Researcher: The target is 5-formyltetrahydrofolate cyclo-ligase from Rhodoluna: MVHDGKISAMDELGVAGQKQLLRAALKAKRLAREYNPEEASNLNIHLAELCLANGVSRIACYLAFGTEPDTELFIDWALDNHIEVLLPVSSRDGTLDWVAFDGTTQEGIFGFPEASGVTVEPNNLDLVVVPALAVDQFGMRLGKGKGFYDRALPKFNPLPPVVAVIFDEELLDSIPSESHDHPIDAAITPSGIKHFTQRLK

The starting design is a 79-residue minibinder: MDELYREYARRFRDWLRERGLEDRFRGMYDNFLRELRRFRDASGREEPNRRDRRDFRRPLRYFARRTAFRAGLDDRFDR

Folding the sequences together gives this model.
């Protein structure tokens, strides 16, 4: 049982406020993380096995920004295995455009390659790999709070299976939620895959 | 492989110097060099191939994006 004052403050925040506190805590923990190249290798192993088991050929994925889990090995693997990879570009209206990544790059702001490519419609996808700050045991995803993926996912038609990539400690018991939230299909961590639906083998 | 290591070490150092971040992020730079050495040593090759050059970009991208994020340089990629 938590202390009276703290219980009262949490209860009065509502779901949105509780999510913001959780996001702040998770972001702070990520800032303290150190480079671990085995994590990227393990994420690639699990994502690649999922793709092979499900016969995927056209996917959406992300390139890591800031402190996000590193998907670069997986993207390289996917291209080497003739899987088409779409990567997101943010627009100012809070939506995502998608580009077909062809393995070629151009120099970006940071002095290293950034994805380039033609904007394409994100239809007929076999899988969508999304970032998240956390996922819970029910498949609820906590994003960074900017809503880009919450707005993008309903636009896929049909909606393919959705997999979130998180660190091991970010698979939580529960995340504050309203009723009627829909689960993602799986979460992938460096340690493995947690399935929430039957859409993926 | 030694020349590829020196090339990438210079690229990140120069990136930091251009932005006045070298002293503030010395620990980040040292960690980057350690990871570059691990990649070089794991290859077992004297001459780099195309895959080695691709693989060396990965630590550069990782350390650069975390440095830029901590320094507040550009948040347009934050989704």
């Amino acid at each position: 049982m938590v202390h009276d004052g703290k219980i009262s403050a949490m209860d009065e925040l509502g779901v949105a406020g509780q999510k913001q506190l959780l996001r702040a805590a998770l972001k702070a923990k990520r800032l303290a993380r150190e480079y671990n190249p085995e994590e990227a290798s393990n994420l690639n192993i699990h994502l690649a096995e999922l793709c092979l088991a499900n016969g995927v050929s056209r996917i959406a994925c992300y390139l890591a920004f800031g402190t996000e889990p590193d998907t670069e090995l997986f993207i390289d693997w996917a291209l080497d295995n003739h899987i088409e990879v779409l990567l997101p570009v943010s627009s100012r209206d809070g939506t995502l455009d998608w580009v077909a990544f062809d393995g070629t790059t151009q120099e970006g702001i940071f002095g290293f390659p950034e994805a380039s490519g033609v904007t394409v419609e994100p239809n007929n996808l076999d899988l969508v790999v999304v970032p998240a700050l956390a996922v819970d045991q029910f498949g609820m995803r906590l994003g960074k709070g900017k809503g880009f993926y919450d707005r993008a996912l309903p636009k896929f038609n049909p909606l393919p299976p959705v997999v979130a990539v998180i660190f091991d400690e970010e698979l939580l018991d529960s995340i504050p939620s309203e009723s009627h939230d829909h689960p993602i299909d799986a979460a992938i961590t460096p340690s493995g895959i947690k399935h929430f639906t039957q859409r993926l083998k | 492989m030694d020349e590829l290591y020196r090339e990438y070490a210079r690229r990140f150092r120069d990136w930091l110097r251009e932005r006045g971040l070298e002293d503030r992020f010395r620990g980040m730079y040292d960690n980057f060099l350690r990871e570059l050495r691990r990649f070089r040593d794991a290859s077992g090759r004297e001459e780099p191939n195309r895959r080695d050059r691709r693989d060396f970009r990965r630590p550069l991208r990782y350390f650069a994006r975390r440095t830029a994020f901590r320094a507040g340089l550009d948040d347009r990629f934050d989704r």

Where do they meet?

Modeller: The binder's third helix lies across target loops bearing Leu31, Tyr35, Phe65 and Phe110, and beside a target helix with acidic Glu72 and Asp76 and hydrophobic Leu73. All structures and binding effects here are computed, not measured.

Researcher: What do Arg58→Leu and Tyr62→Trp do together in the binder's third helix?

Modeller: This design far outperforms the start in silico, and both swaps carry forward. Leu58 gives up arginine's salt bridge to target Asp76, keeps its packing against Glu72 and Leu73, and adds Ala40. Trp62 retains tyrosine's contact with target Tyr35 and also reaches Glu34. Broader nonpolar packing may explain the gain, though this design cannot separate the swaps.

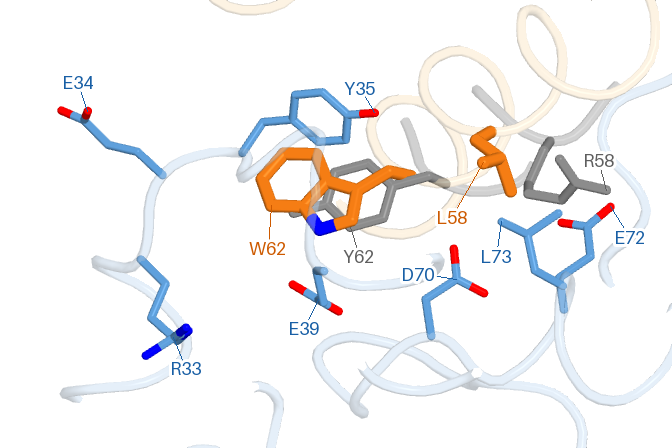
Arg58→Leu and Tyr62→Trp, with old side chains gray, new ones orange, and target residues including Tyr35 and Leu73 blue. Dashes in these pictures mark polar contacts in a single prediction; the text goes by what most predictions agree on, which may be fewer bonds.

Researcher: And Leu60→Asp in that helix, with Arg79→Met at the binder's tail?

Modeller: The pair is expected to reduce affinity sharply. Leu60 rested against target Phe110, while Arg79 paired with target Glu68 and touched Phe148 and Tyr149. The variant cannot be placed reliably. Putting a charge against a hydrophobic ring could be costly, as could losing the salt bridge.

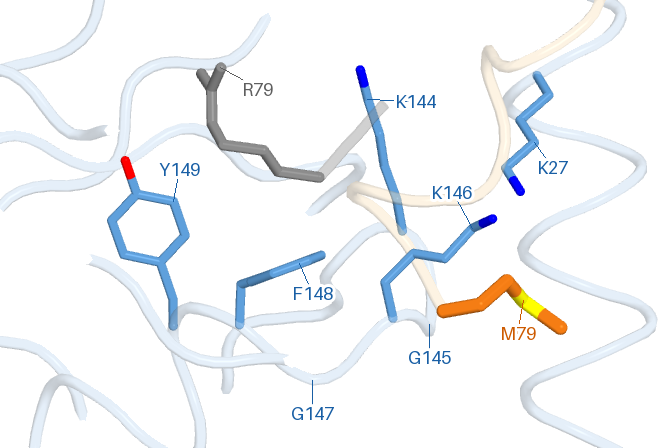
Arg79→Met, overlaid on the earlier design's pose, near target Phe148 and Tyr149.

Researcher: What about Glu35→His in the second helix?

Modeller: It outperforms the best design so far in silico and is kept. Both side chains lie against target Tyr35. A ring may suit that aromatic neighbour better than a carboxylate, but the contacts alone don't explain the gain.

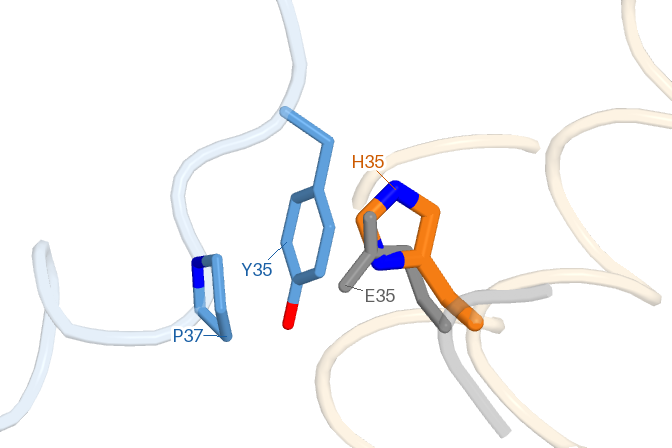
Glu35→His beside target Tyr35 and Pro37.

Researcher: How does Arg66→His fare in the third helix?

Modeller: Predicted affinity is essentially unchanged, so Arg66 stays. Histidine still touches target Thr67 but loses hydrogen bonds to the backbone of Arg30, Leu31 and Arg33. New contacts from binder Arg65 and Arg70 may compensate.

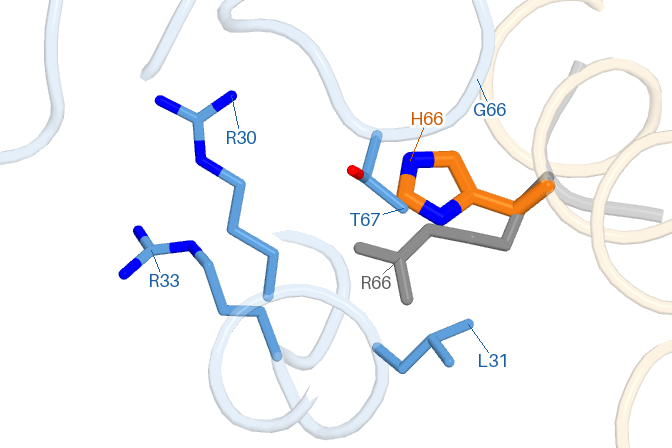
Arg66→His with target Arg30, Leu31, Arg33 and Thr67.

Researcher: And Phe69→Ala, a turn further along?

Modeller: It performs about level in silico and is not adopted. The ring covered target Leu31, Phe65, Gly66 and Thr67, whereas alanine only grazes Leu31 and Thr67. Gains elsewhere, including a hydrogen bond from binder Trp15 to the backbone of target Phe110, might offset that loss.

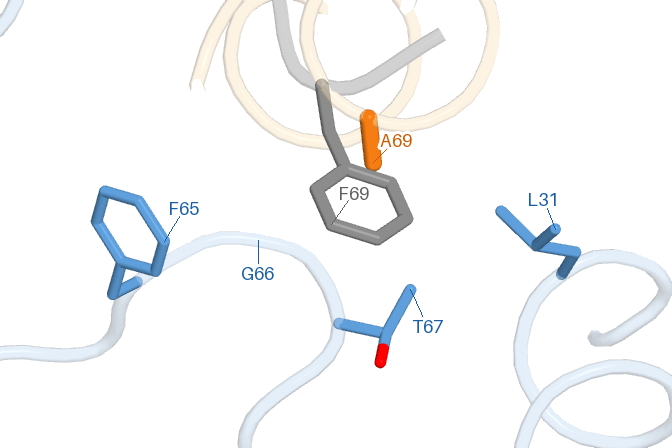
Phe69→Ala near target Leu31, Phe65 and Thr67.

Researcher: What happens with Phe77→Asn in the tail loop?

Modeller: Little change in affinity is expected, and Phe77 remains. Packing shifts from target Glu114 to Phe65 and Phe112, while binder Arg79 leaves target Tyr149 and approaches the similarly charged Lys144. These effects may cancel.

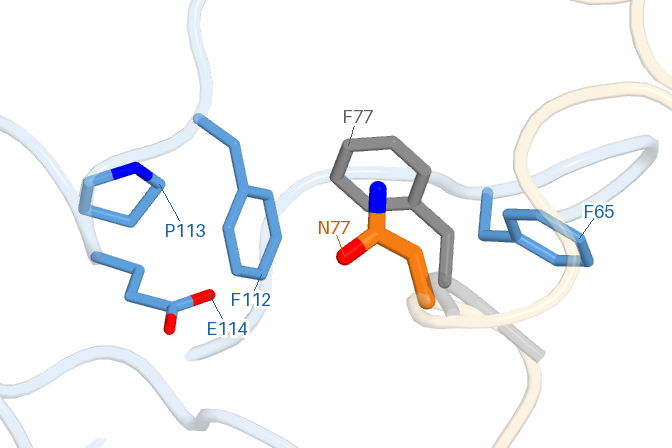
Phe77→Asn among target Phe65, Phe112 and Glu114.

Researcher: And Arg79→Ile, in the same loop?

Modeller: This design underperforms the best so far in silico. Isoleucine keeps the packing against target Phe148 and Tyr149 and adds Pro88. However, it cannot make arginine's salt bridge to target Glu68 or its hydrogen bonds to Tyr149 and the Leu63 backbone. Binder Phe69 and Asp78 also lose touch with target Phe65. Hydrophobic contact alone seems insufficient here.

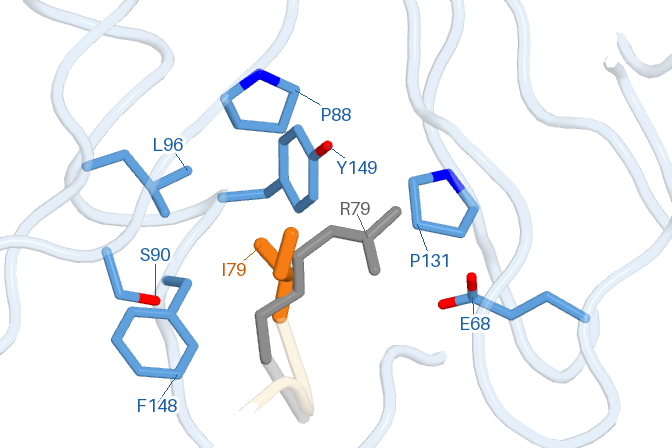
Arg79→Ile with target Glu68, Pro88, Phe148 and Tyr149.

Researcher: What does Ala64→Leu do in the third helix?

Modeller: It leaves predicted affinity about the same, so Ala64 stays. Alanine just brushes target Gly111, and leucine finds no consistent partner, so the extra bulk apparently offers little.

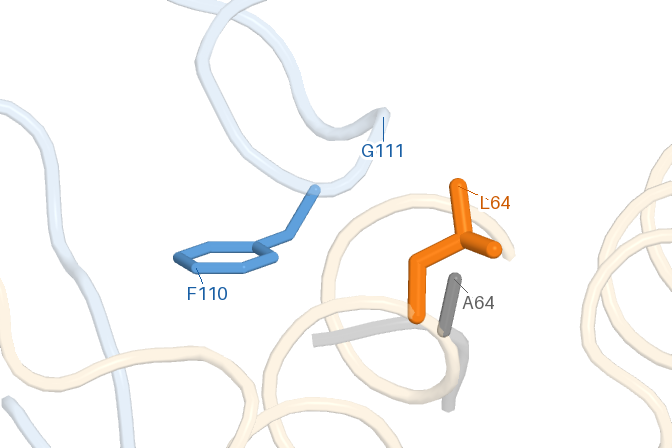
Ala64→Leu near target Phe110 and Gly111.

Researcher: How about His35→Leu in the second helix with Phe63→Trp in the third?

Modeller: In silico, the pair underperforms by a wide margin. Both original rings leaned on target Tyr35, and the variant has no dependable bound arrangement. Removing one ring while enlarging the other may spoil the fit around that tyrosine, but neither swap can be blamed individually.

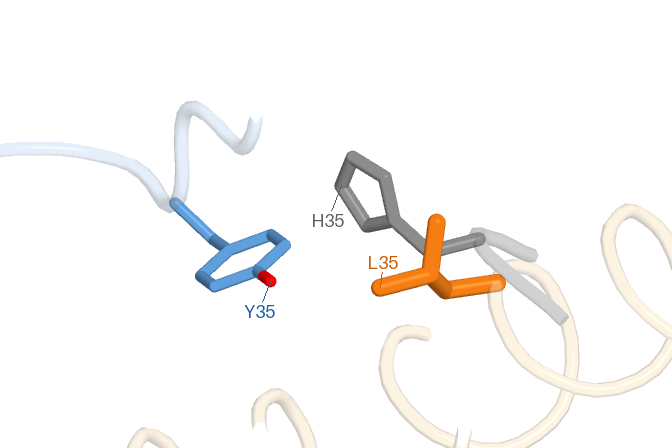
His35→Leu beside target Tyr35.

Researcher: And Arg38→Gln in the second helix with Phe63→Tyr?

Modeller: Together they are expected to reduce affinity. Neither residue at binder position 38 holds a lasting target contact, and Tyr63, like phenylalanine, meets target Tyr35. Contacts appear nearby, but binder Arg70 loses its hydrogen bond to the backbone of target Leu31. The added hydroxyl might shift the helix, though the cause is unresolved.

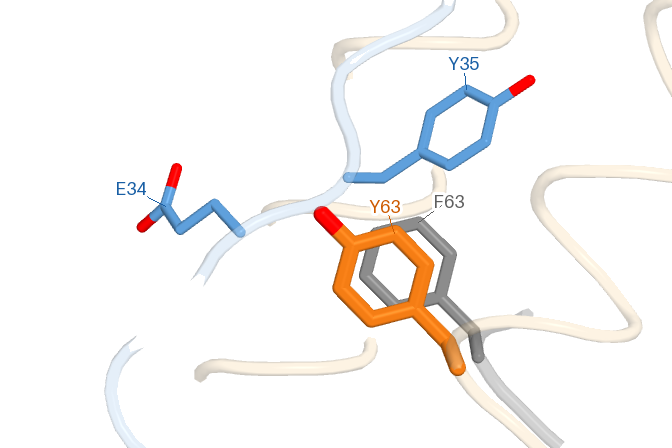
Phe63→Tyr next to target Glu34 and Tyr35.

Researcher: What about Arg70→Tyr in the third helix?

Modeller: It underperforms in silico. Tyrosine preserves the hydrogen bond to the backbone of target Leu31 and adds packing there, so the contacts don't account for the drop. The lost positive charge might matter.

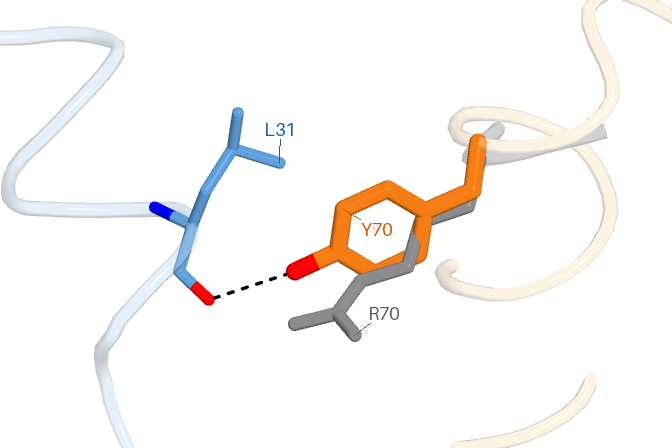
Arg70→Tyr beside target Leu31.

Researcher: And Arg61→Leu in the same helix?

Modeller: A large reduction in affinity is expected. Arg61 lay against target Glu72 and formed a salt bridge with it, and the leucine variant yields no trustworthy placement. A nonpolar side chain probably leaves that carboxylate poorly satisfied.

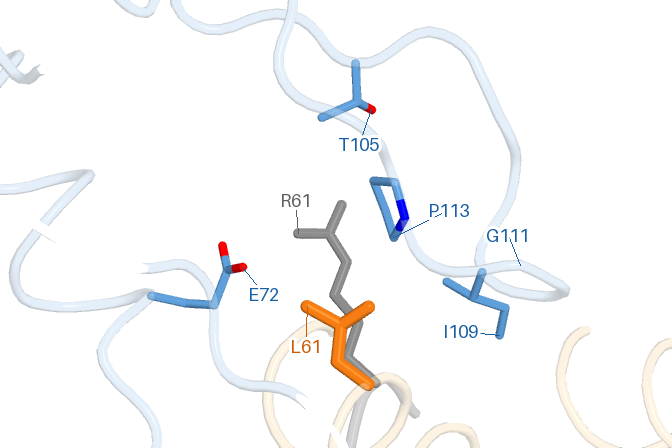
Arg61→Leu near target Glu72, Gly111 and Pro113.

Researcher: What does Arg61→His do?

Modeller: It roughly matches the best design so far in silico, and Arg61 is retained. Histidine replaces the salt bridge with a hydrogen bond to target Glu72. Taken with leucine, this suggests that the position needs a polar partner for Glu72, though not necessarily a full charge.

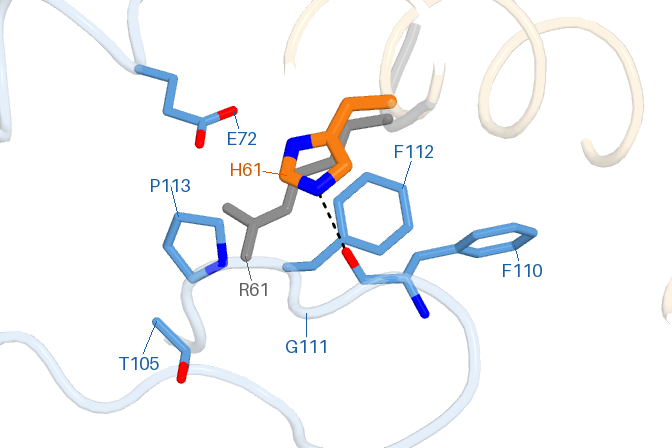
Arg61→His near target Glu72, Phe112 and Pro113.

Researcher: How does Leu58→Arg fare, restoring the starting residue?

Modeller: The reversal underperforms in silico, so Leu58 stays. Leucine touched target Glu72 and Leu73, whereas arginine keeps only Leu73 and does not regain its bridge to Asp76. Binder Phe39, Arg54 and Arg57 also lose contacts. This supports a contribution from leucine itself, probably through a snugger hydrophobic fit.

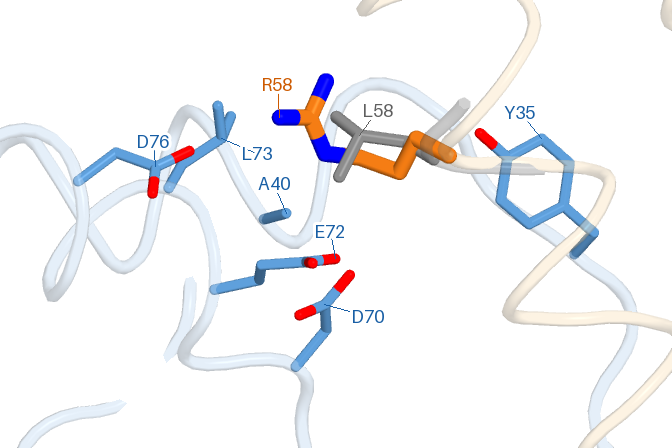
Leu58→Arg with target Glu72, Leu73 and Asp76.

Researcher: And Pro59→Ala, next door in the third helix?

Modeller: That swap is expected to enhance affinity and carries forward. Alanine sits against target Tyr35 as proline did, and its backbone now hydrogen-bonds to that residue. Proline lacks an amide hydrogen and often strains helices, so both the new bond and a more regular helix may help.

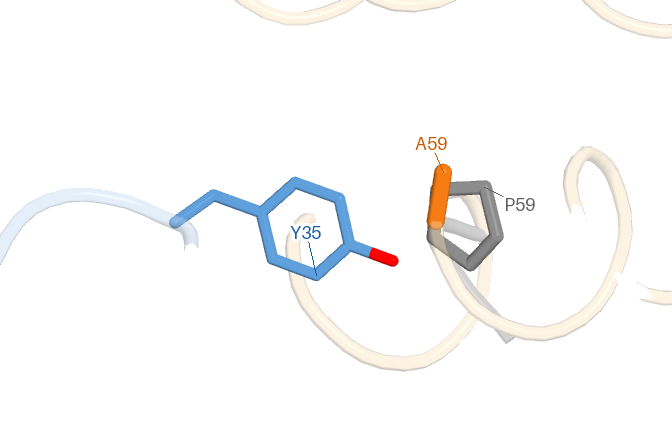
Pro59→Ala beside target Tyr35.

Researcher: Which design is best overall?

Modeller: The one combining Glu35→His, Arg58→Leu, Pro59→Ala and Tyr62→Trp. It far outperforms the start in silico, with a confidently predicted interface. Its sequence is: MDELYREYARRFRDWLRERGLEDRFRGMYDNFLRHLRRFRDASGREEPNRRDRRDFRLALRWFARRTAFRAGLDDRFDR

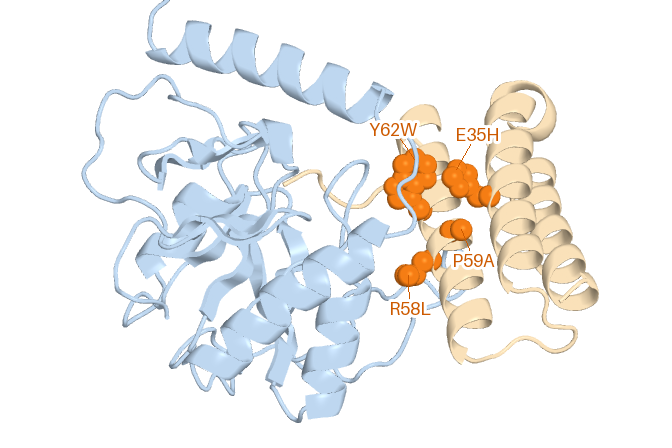
The final complex, with the target pale blue, the binder pale orange and side chains that differ from the start as orange spheres.

Researcher: So what does this target want from a binder?

Modeller: The predictions favor surrounding target Tyr35 with binder His35, Ala59, Trp62 and Phe63, although the separate contributions of the last two are untested. They favor hydrophobic leucine at binder position 58 against target Leu73, and a hydrogen-bond donor, arginine or histidine, at 61 facing target Glu72. Arginine is preferred over tyrosine at binder position 70 and over isoleucine at 79, while 64, 66, 69 and 77 tolerate the swaps tried.

They disfavor arginine at binder position 58, proline at 59 and especially leucine at 61. Paired swaps also suggest caution about placing a charge at 60, against target Phe110, or enlarging binder Phe63.